Student: The target is a STAS/SEC14 domain-containing protein from Aliiglaciecola: MSYRITVKDNLLHLQYIGYVNGLQVMQVINDPGFLPNLKKVDRAIFDFSNTDEVDLSFEEVKSFGTLGMVESNFIDSLHIIIILSSEAGRARAQHYVDATGTGKWKFDLVLTMQEAMQCFEK

The starting binder is a nanobody, numbered sequentially: EVQLVESGGGLVQAGGSLRLSCAASGSILNALVVGWYRQAPGKQRVVVASILLPTLTLYSNSVKGRFTISRDNAKNTVYLQMNSLKPEDTAVYYCWLLMENLKEYWGQGTQVTVSS

The two are predicted to dock like this:
């Protein structure tokens, strides 16, 4: 299980690779390349397209979304695109978005990087 | 500002137990995440156990069933009970808090050494 964080042109790209579980998400949250850079960008991609399995329970996803709600009070005007591993993951990703709630963040759920870049053009 | 001081580390025989404490200089009631991390020689620092929000606990597979994270908000202290210790558990253990204002705090670490 691994991930890669890159920042370019006011866009943070968080790419999960292989197997993903709640511990890997916690490792990302603590990574010095994540929250400090998320505060500096206006766009982010949470990219699950190169994952083999996403092992996140409903409870875990809601907890991470609630954390996102708190973060949105301190990270202004962020547009987040979630690239799903498959259409089957849409409901789980939507639970994260719903738990983040009415914060300042805008979300789109897509299946490809091409769709993600098109969302930023709207 | 919150300062964190870990204690309870030391040298212990395999199969033994230790209880780590992380005393905070201020209230931890508003901590979004509390956690214990460890760093073995030559390795990156990795999460061992965490409490996310009031009820969600997460453990690495290597410690599940042997370690227990807990928090005592009245004492502003986070604990890690470590049972059935193995030589592979040898590391510096760090306490970490993410507060509701998104500030994070680390302790200076406590050494745990498990001899075979």
């Amino acid at each position: 299980m691994s991930y890669r964080i890159t920042v370019k042109d006011n866009l943070l790209h968080l790419q999960y690779i292989g197997y993903v579980n709640g511990l890997q998400v916690m490792q990302v949250i603590n990574d010095p390349g994540f929250l400090p850079n998320l505060k500096k960008v206006d766009r982010a991609i949470f990219d699950f397209s190169n994952t083999d399995e996403v092992d996140l329970s409903f409870e875990e996803v809601k907890s991470f979304g609630t954390l996102g709600m708190v973060e949105s009070n301190f990270i202004d005007s962020l547009h987040i695109i979630i690239i799903l591993s498959s259409e089957a993951g849409r409901a789980r990703a939507q639970h994260y978005v719903d738990a983040t709630g009415t914060g300042k963040w805008k979300f789109d759920l897509v299946l490809t990087m091409q769709e993600a870049m098109q969302c930023f053009e709207k | 500002e919150v300062q964190l001081v870990e204690s309870g580390g030391g040298l212990v025989q395999a199969g033994g137990s230790l209880r780590l404490s992380c005393a905070a200089s201020g209230s931890i009631l508003n901590a979004l995440v509390v956690g214990w991390y460890r760093q073995a020689p030559g390795k990156q620092r990795v999460v061992v156990a965490s409490i996310l929000l009031p009820t969600l606990t997460l453990y690495s597979n290597s410690v599940k069933g042997r370690f227990t994270i807990s928090r005592d908000n009245a004492k502003n202290t986070v604990y890690l009970q470590m049972n059935s210790l193995k030589p592979e558990d040898t590391a510096v253990y760090y306490c970490w808090l993410l507060m509701e204002n998104l500030k994070e705090y680390w302790g200076q670490g406590t050494q745990v050494t498990v001899s075979s």

All structures and binding outcomes here are computed, and none has been measured.

In the binder's CDR2, L52 packs against the target's S63 and F64. Does L52F make a better or worse binder?

Tutor: A worse one, by prediction, with no reliable pose. The rigid ring may fit less well than leucine.

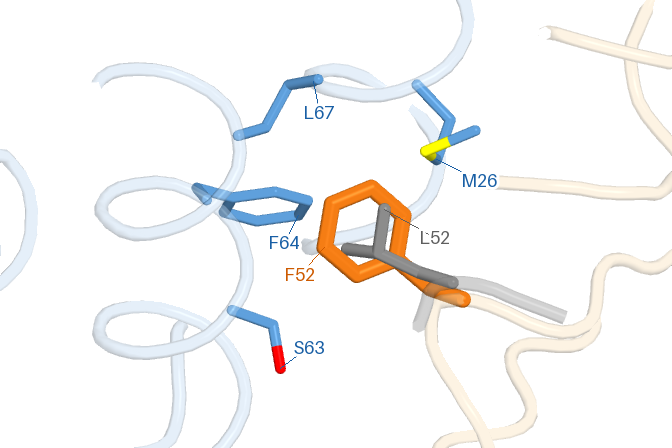
L52F beside target M26, S63, F64 and L67, with the old side chain gray, the new one orange and target residues blue. In every panel, a dashed line is a polar contact in that particular model; only those that persist from model to model count as bonds in the text.

Student: N101 in CDR3 rests on target F74. Does N101D improve on the parent?

Tutor: No, predicted binding is on a par. Aspartate only grazes F74, so that contact may contribute little.

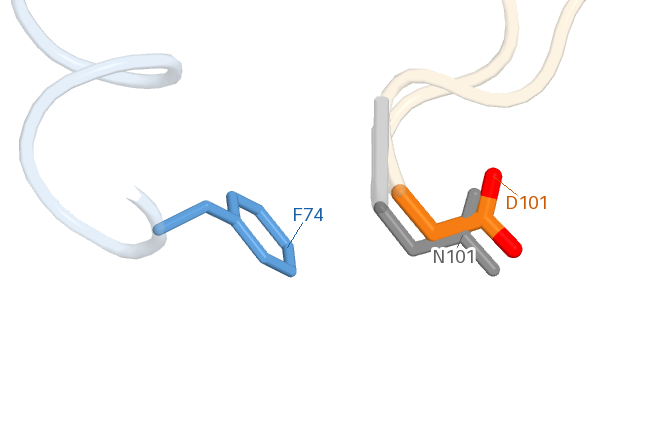
N101D with target F74.

Student: W96 in CDR3 lies against target M26 and N30. Is W96S affinity-enhancing, affinity-reducing or neutral?

Tutor: Neutral, as modelled. Serine hardly reaches N30, but the binder's Y37 gains a hydrogen bond to it, perhaps compensating.

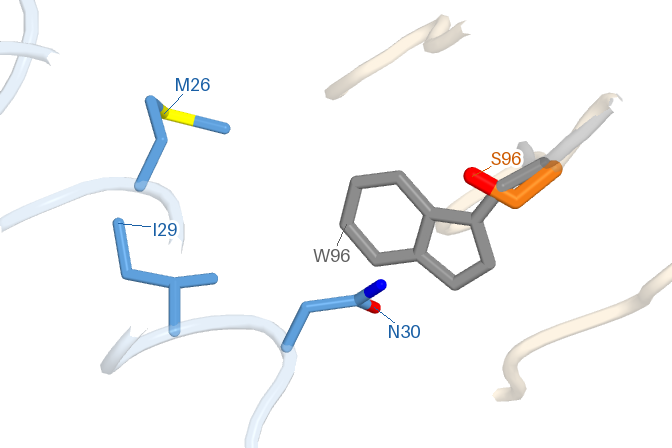
W96S with target M26, I29 and N30.

Student: T55 in CDR2 has no consistent target contact. Is T55A better or worse?

Tutor: Neither; it is predicted to stay comparable. Alanine makes no lasting contact either.

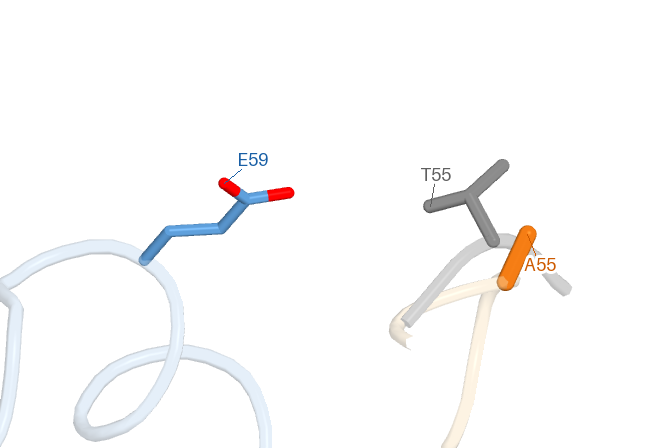
T55A with target E59.

Student: L53 in CDR2 skims target S63 and T66. Does L53Q improve binding?

Tutor: No, computed binding is level. Glutamine brushes those residues plus L67 and V70, apparently too lightly to matter.

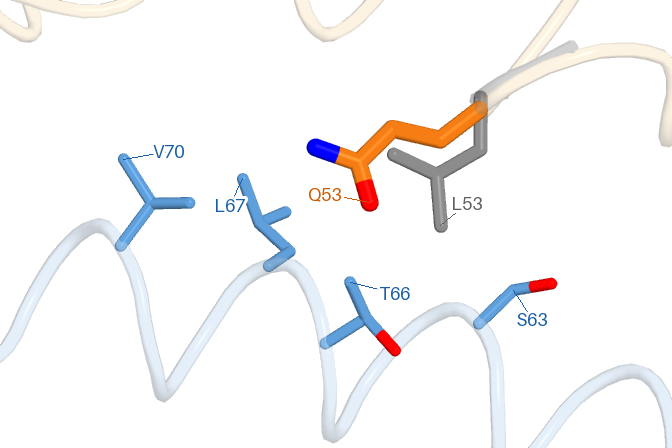
L53Q with target S63, T66, L67 and V70.

Student: L58 in CDR2 sits against target G22 and E60. How would you classify L58W?

Tutor: As affinity-reducing in the prediction, which finds no dependable pose. Tryptophan is probably too bulky to sit so close to the target's helices.

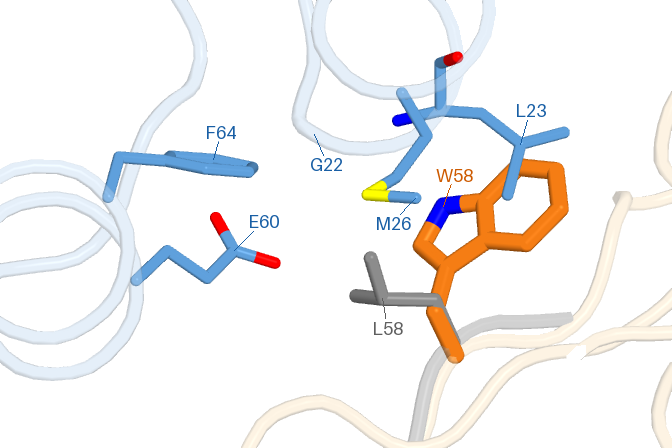
L58W laid onto the parent's pose, with target G22, L23, M26, E60 and F64.

Student: Back at L53, with its light touch on target S63 and T66, is L53P better or worse?

Tutor: Far better by prediction, so it becomes the parent. Proline packs against T66 and L67, and its backbone hydrogen-bonds to S63, while the binder's V33 gains L67. Its ring may hold the loop in a shape suited to this helix, as flexible leucine and glutamine would not.

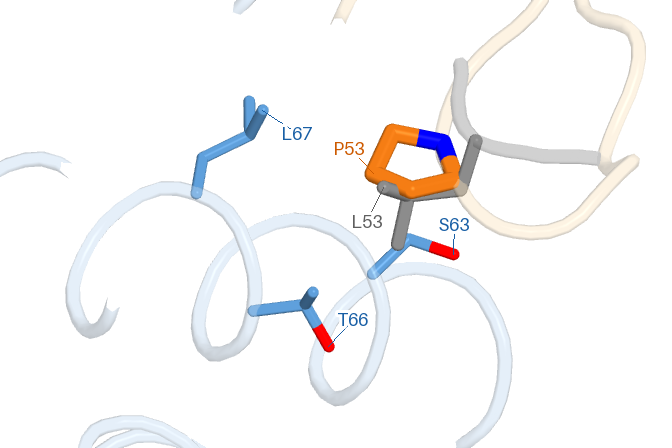
L53P with target S63, T66 and L67.

Student: Binder L52 now contacts target M26, S63 and F64. Does L52W improve on this parent?

Tutor: No, predicted binding falls sharply. Tryptophan adds I29 and L67, and more binder residues meet M26, but the binder's V33 and P53 lose L67. As with phenylalanine, the ring seems too large, disturbing its neighbours' fit despite the extra contacts.

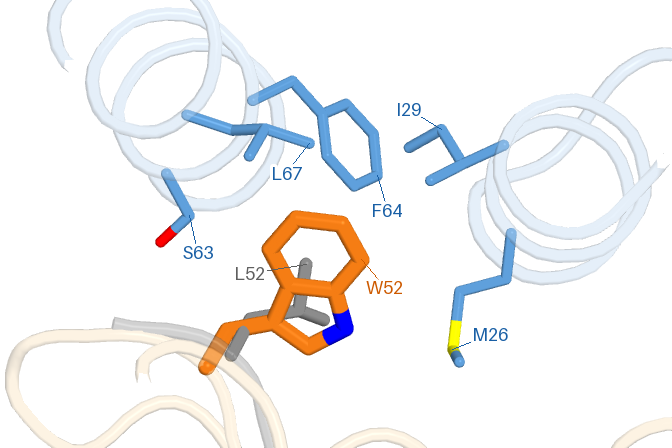
L52W with target M26, I29, S63, F64 and L67.

Student: Binder L58 still meets target G22 and E60. How does L58A classify?

Tutor: As strongly affinity-reducing in the model, with no convincing pose. Alanine probably leaves a gap. Since tryptophan also fares worse, this site appears to need something near leucine's size.

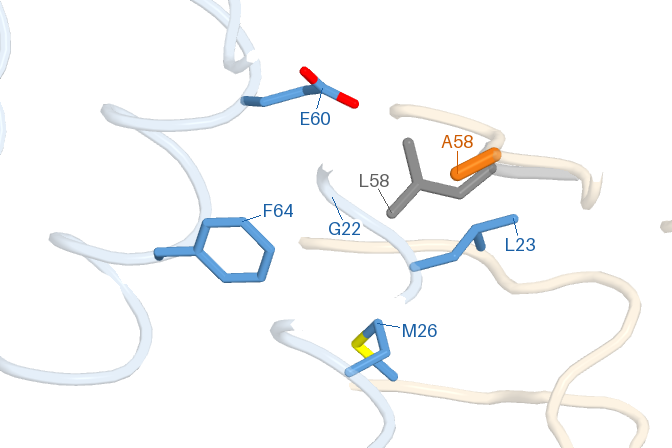
L58A with target G22, L23, M26, E60 and F64.

Student: L98 in CDR3 touches target L35. Does L98Y make a better or worse binder?

Tutor: A better one, as computed, and it is carried forward. Tyrosine packs against I29, L35 and E71 and hydrogen-bonds to E71. The binder's L52 also gains L67, and its L102 gains L35. A ring with a polar tip likely suits this hydrophobic patch edged by an acid.

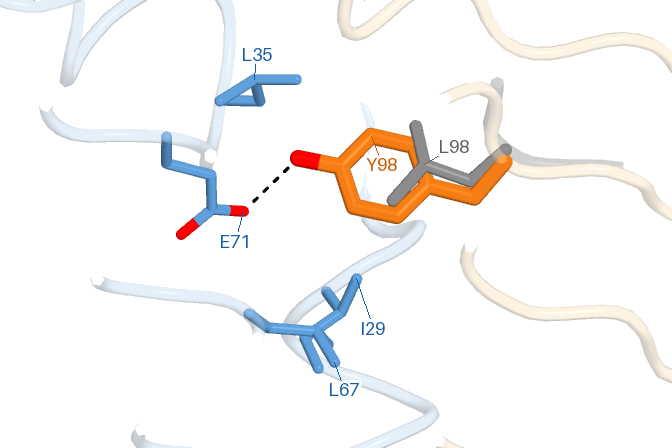
L98Y with target I29, L35, L67 and E71.

Student: V33 in CDR1 lies against target M26 and L67. Does V33N improve binding?

Tutor: No, predicted binding declines. Asparagine keeps M26 but loses L67, and the binder's L52 trades L67 for S63. A polar amide is probably unwelcome between two greasy side chains.

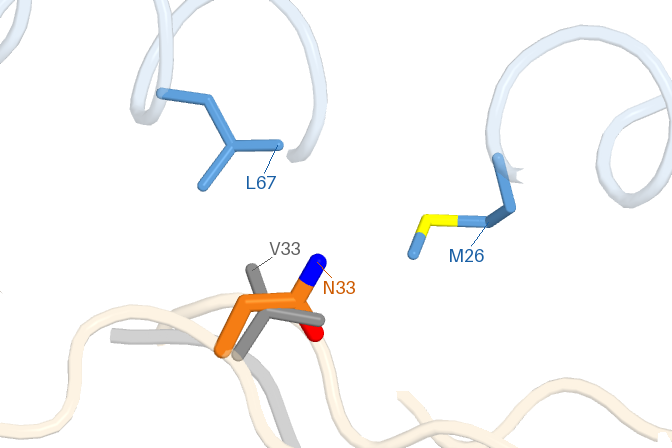
V33N with target M26 and L67.

Student: And how does V33I classify, at that same spot against target M26 and L67?

Tutor: Neutral, by prediction. Isoleucine keeps both contacts, consistent with a need for hydrophobic character. The binder's L32, L52 and P53 lose L67 while its Y98 gains it, so the extra carbon seems just to redistribute the packing.

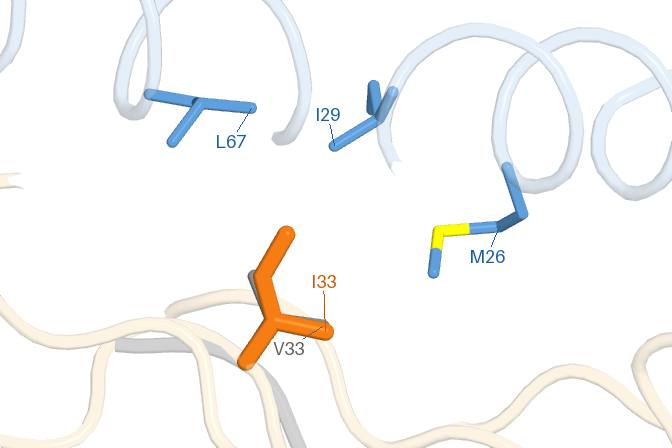
V33I with target M26, I29 and L67.

Student: L102 in CDR3 touches target L35, K39, E71, F74 and I75. Is L102V better or worse?

Tutor: Neither; modelled binding stays comparable. Valine retains only E71 and F74, suggesting the other contacts are dispensable.

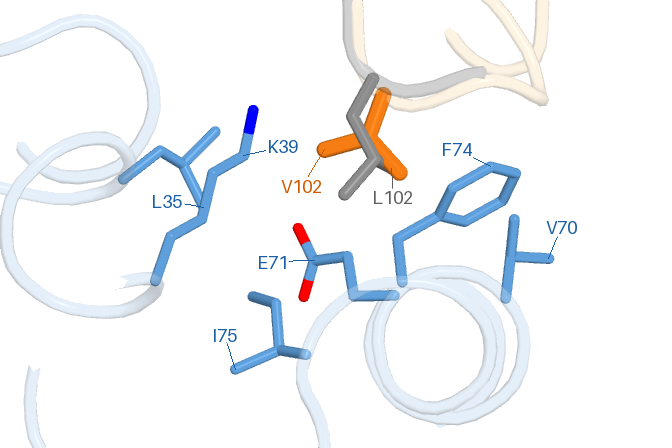
L102V with target L35, K39, V70, E71, F74 and I75.

Student: Binder W96 now covers target M26, I29 and N30. Does W96V improve on the parent?

Tutor: No, binding is expected to decline. Valine scarcely reaches N30, and the binder's L32, V47 and W106 lose contacts too. Size alone cannot explain this, since serine is neutral in the starting design. Serine's compensating hydrogen bond from binder Y37, or the different parent, may account for it.

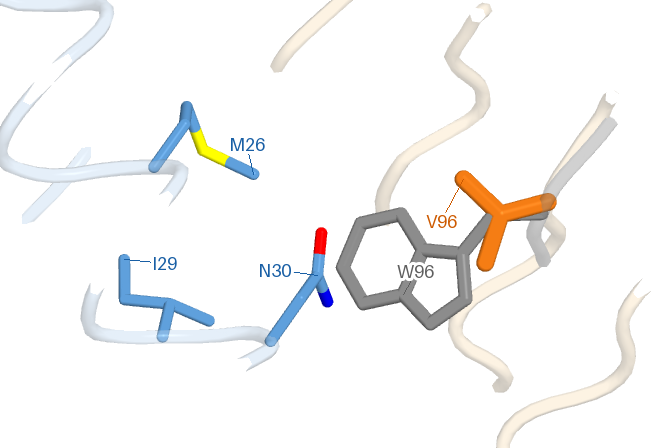
W96V with target M26, I29 and N30.

Student: L56 in CDR2 rests on target E59 and E60. How would you classify L56G?

Tutor: Affinity-reducing, as computed. Glycine merely brushes S63, and the binder's L58 loses E60. Leucine probably covers the carbon stems of those glutamates, and glycine may also loosen the loop.

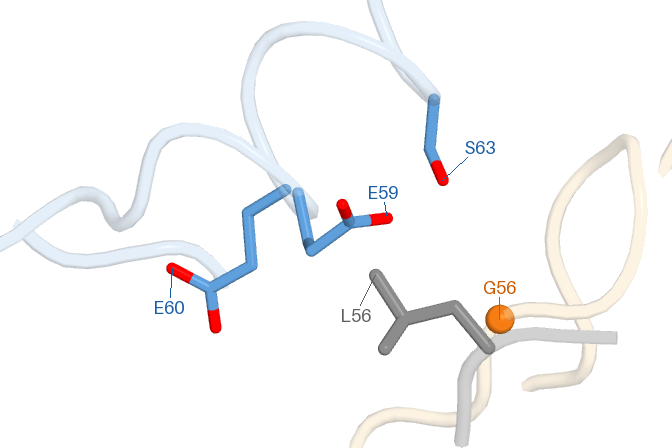
L56G with target E59, E60 and S63.

Student: Binder N101 still leans on target F74. Is N101L better or worse?

Tutor: Worse, by prediction. Leucine also packs against F74, so the contacts offer no clear explanation. With aspartate tolerated earlier, the loop may prefer a small polar residue here.

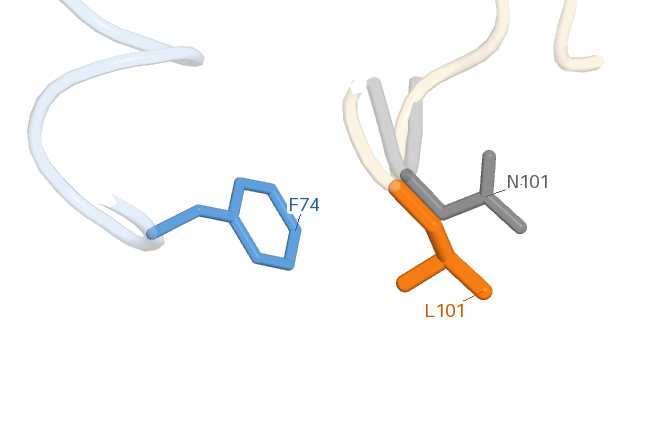
N101L with target F74.

Student: E104 in CDR3 lightly touches target I29, N30 and L35. Does E104Q improve on the parent?

Tutor: Yes, predicted binding improves, and the mutation is kept. Glutamine hydrogen-bonds to N30 and to the backbone of I29. Its amide can donate a hydrogen bond to a backbone carbonyl, which charged glutamate cannot, and that likely explains the gain.

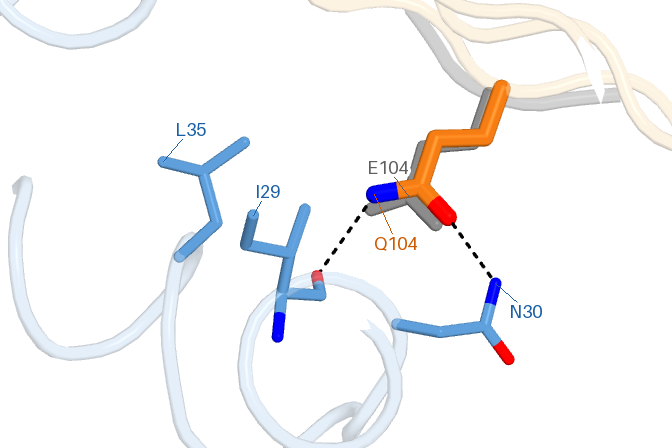
E104Q with target I29, N30 and L35.

Student: Which candidate is best overall?

Tutor: The one carrying L53P/L98Y/E104Q, predicted to bind far better than the start, with a confidently modelled interface: EVQLVESGGGLVQAGGSLRLSCAASGSILNALVVGWYRQAPGKQRVVVASILPPTLTLYSNSVKGRFTISRDNAKNTVYLQMNSLKPEDTAVYYCWLYMENLKQYWGQGTQVTVSS

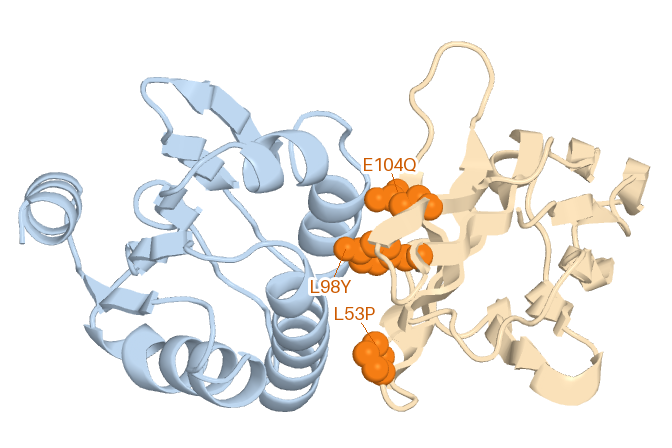
The final complex, with the target pale blue, the binder pale orange and the mutated side chains as orange spheres.

Student: What does this target want from a binder?

Tutor: The predictions favor close-fitting, medium-sized hydrophobic side chains on its helices. That means leucine at binder position 52 against target M26, S63 and F64, at 56 against E59 and E60, and at 58 against G22, L23 and E60. Valine or isoleucine suits binder position 33, against target M26 and L67, and proline at 53 brings the largest gain, against S63, T66 and L67.

In CDR3, they favor tyrosine at 98 and glutamine at 104, hydrogen-bonding to target E71 and to I29 and N30 respectively. Tryptophan is the safer choice at 96, and a small polar residue at 101, while 55 tolerates alanine and 102 valine.

They disfavor aromatics at binder position 52, much larger or smaller residues at 58, asparagine at 33, glycine at 56, valine at 96 and leucine at 101. Throughout, predicted binding follows fit and matched hydrogen bonds more closely than sheer contact.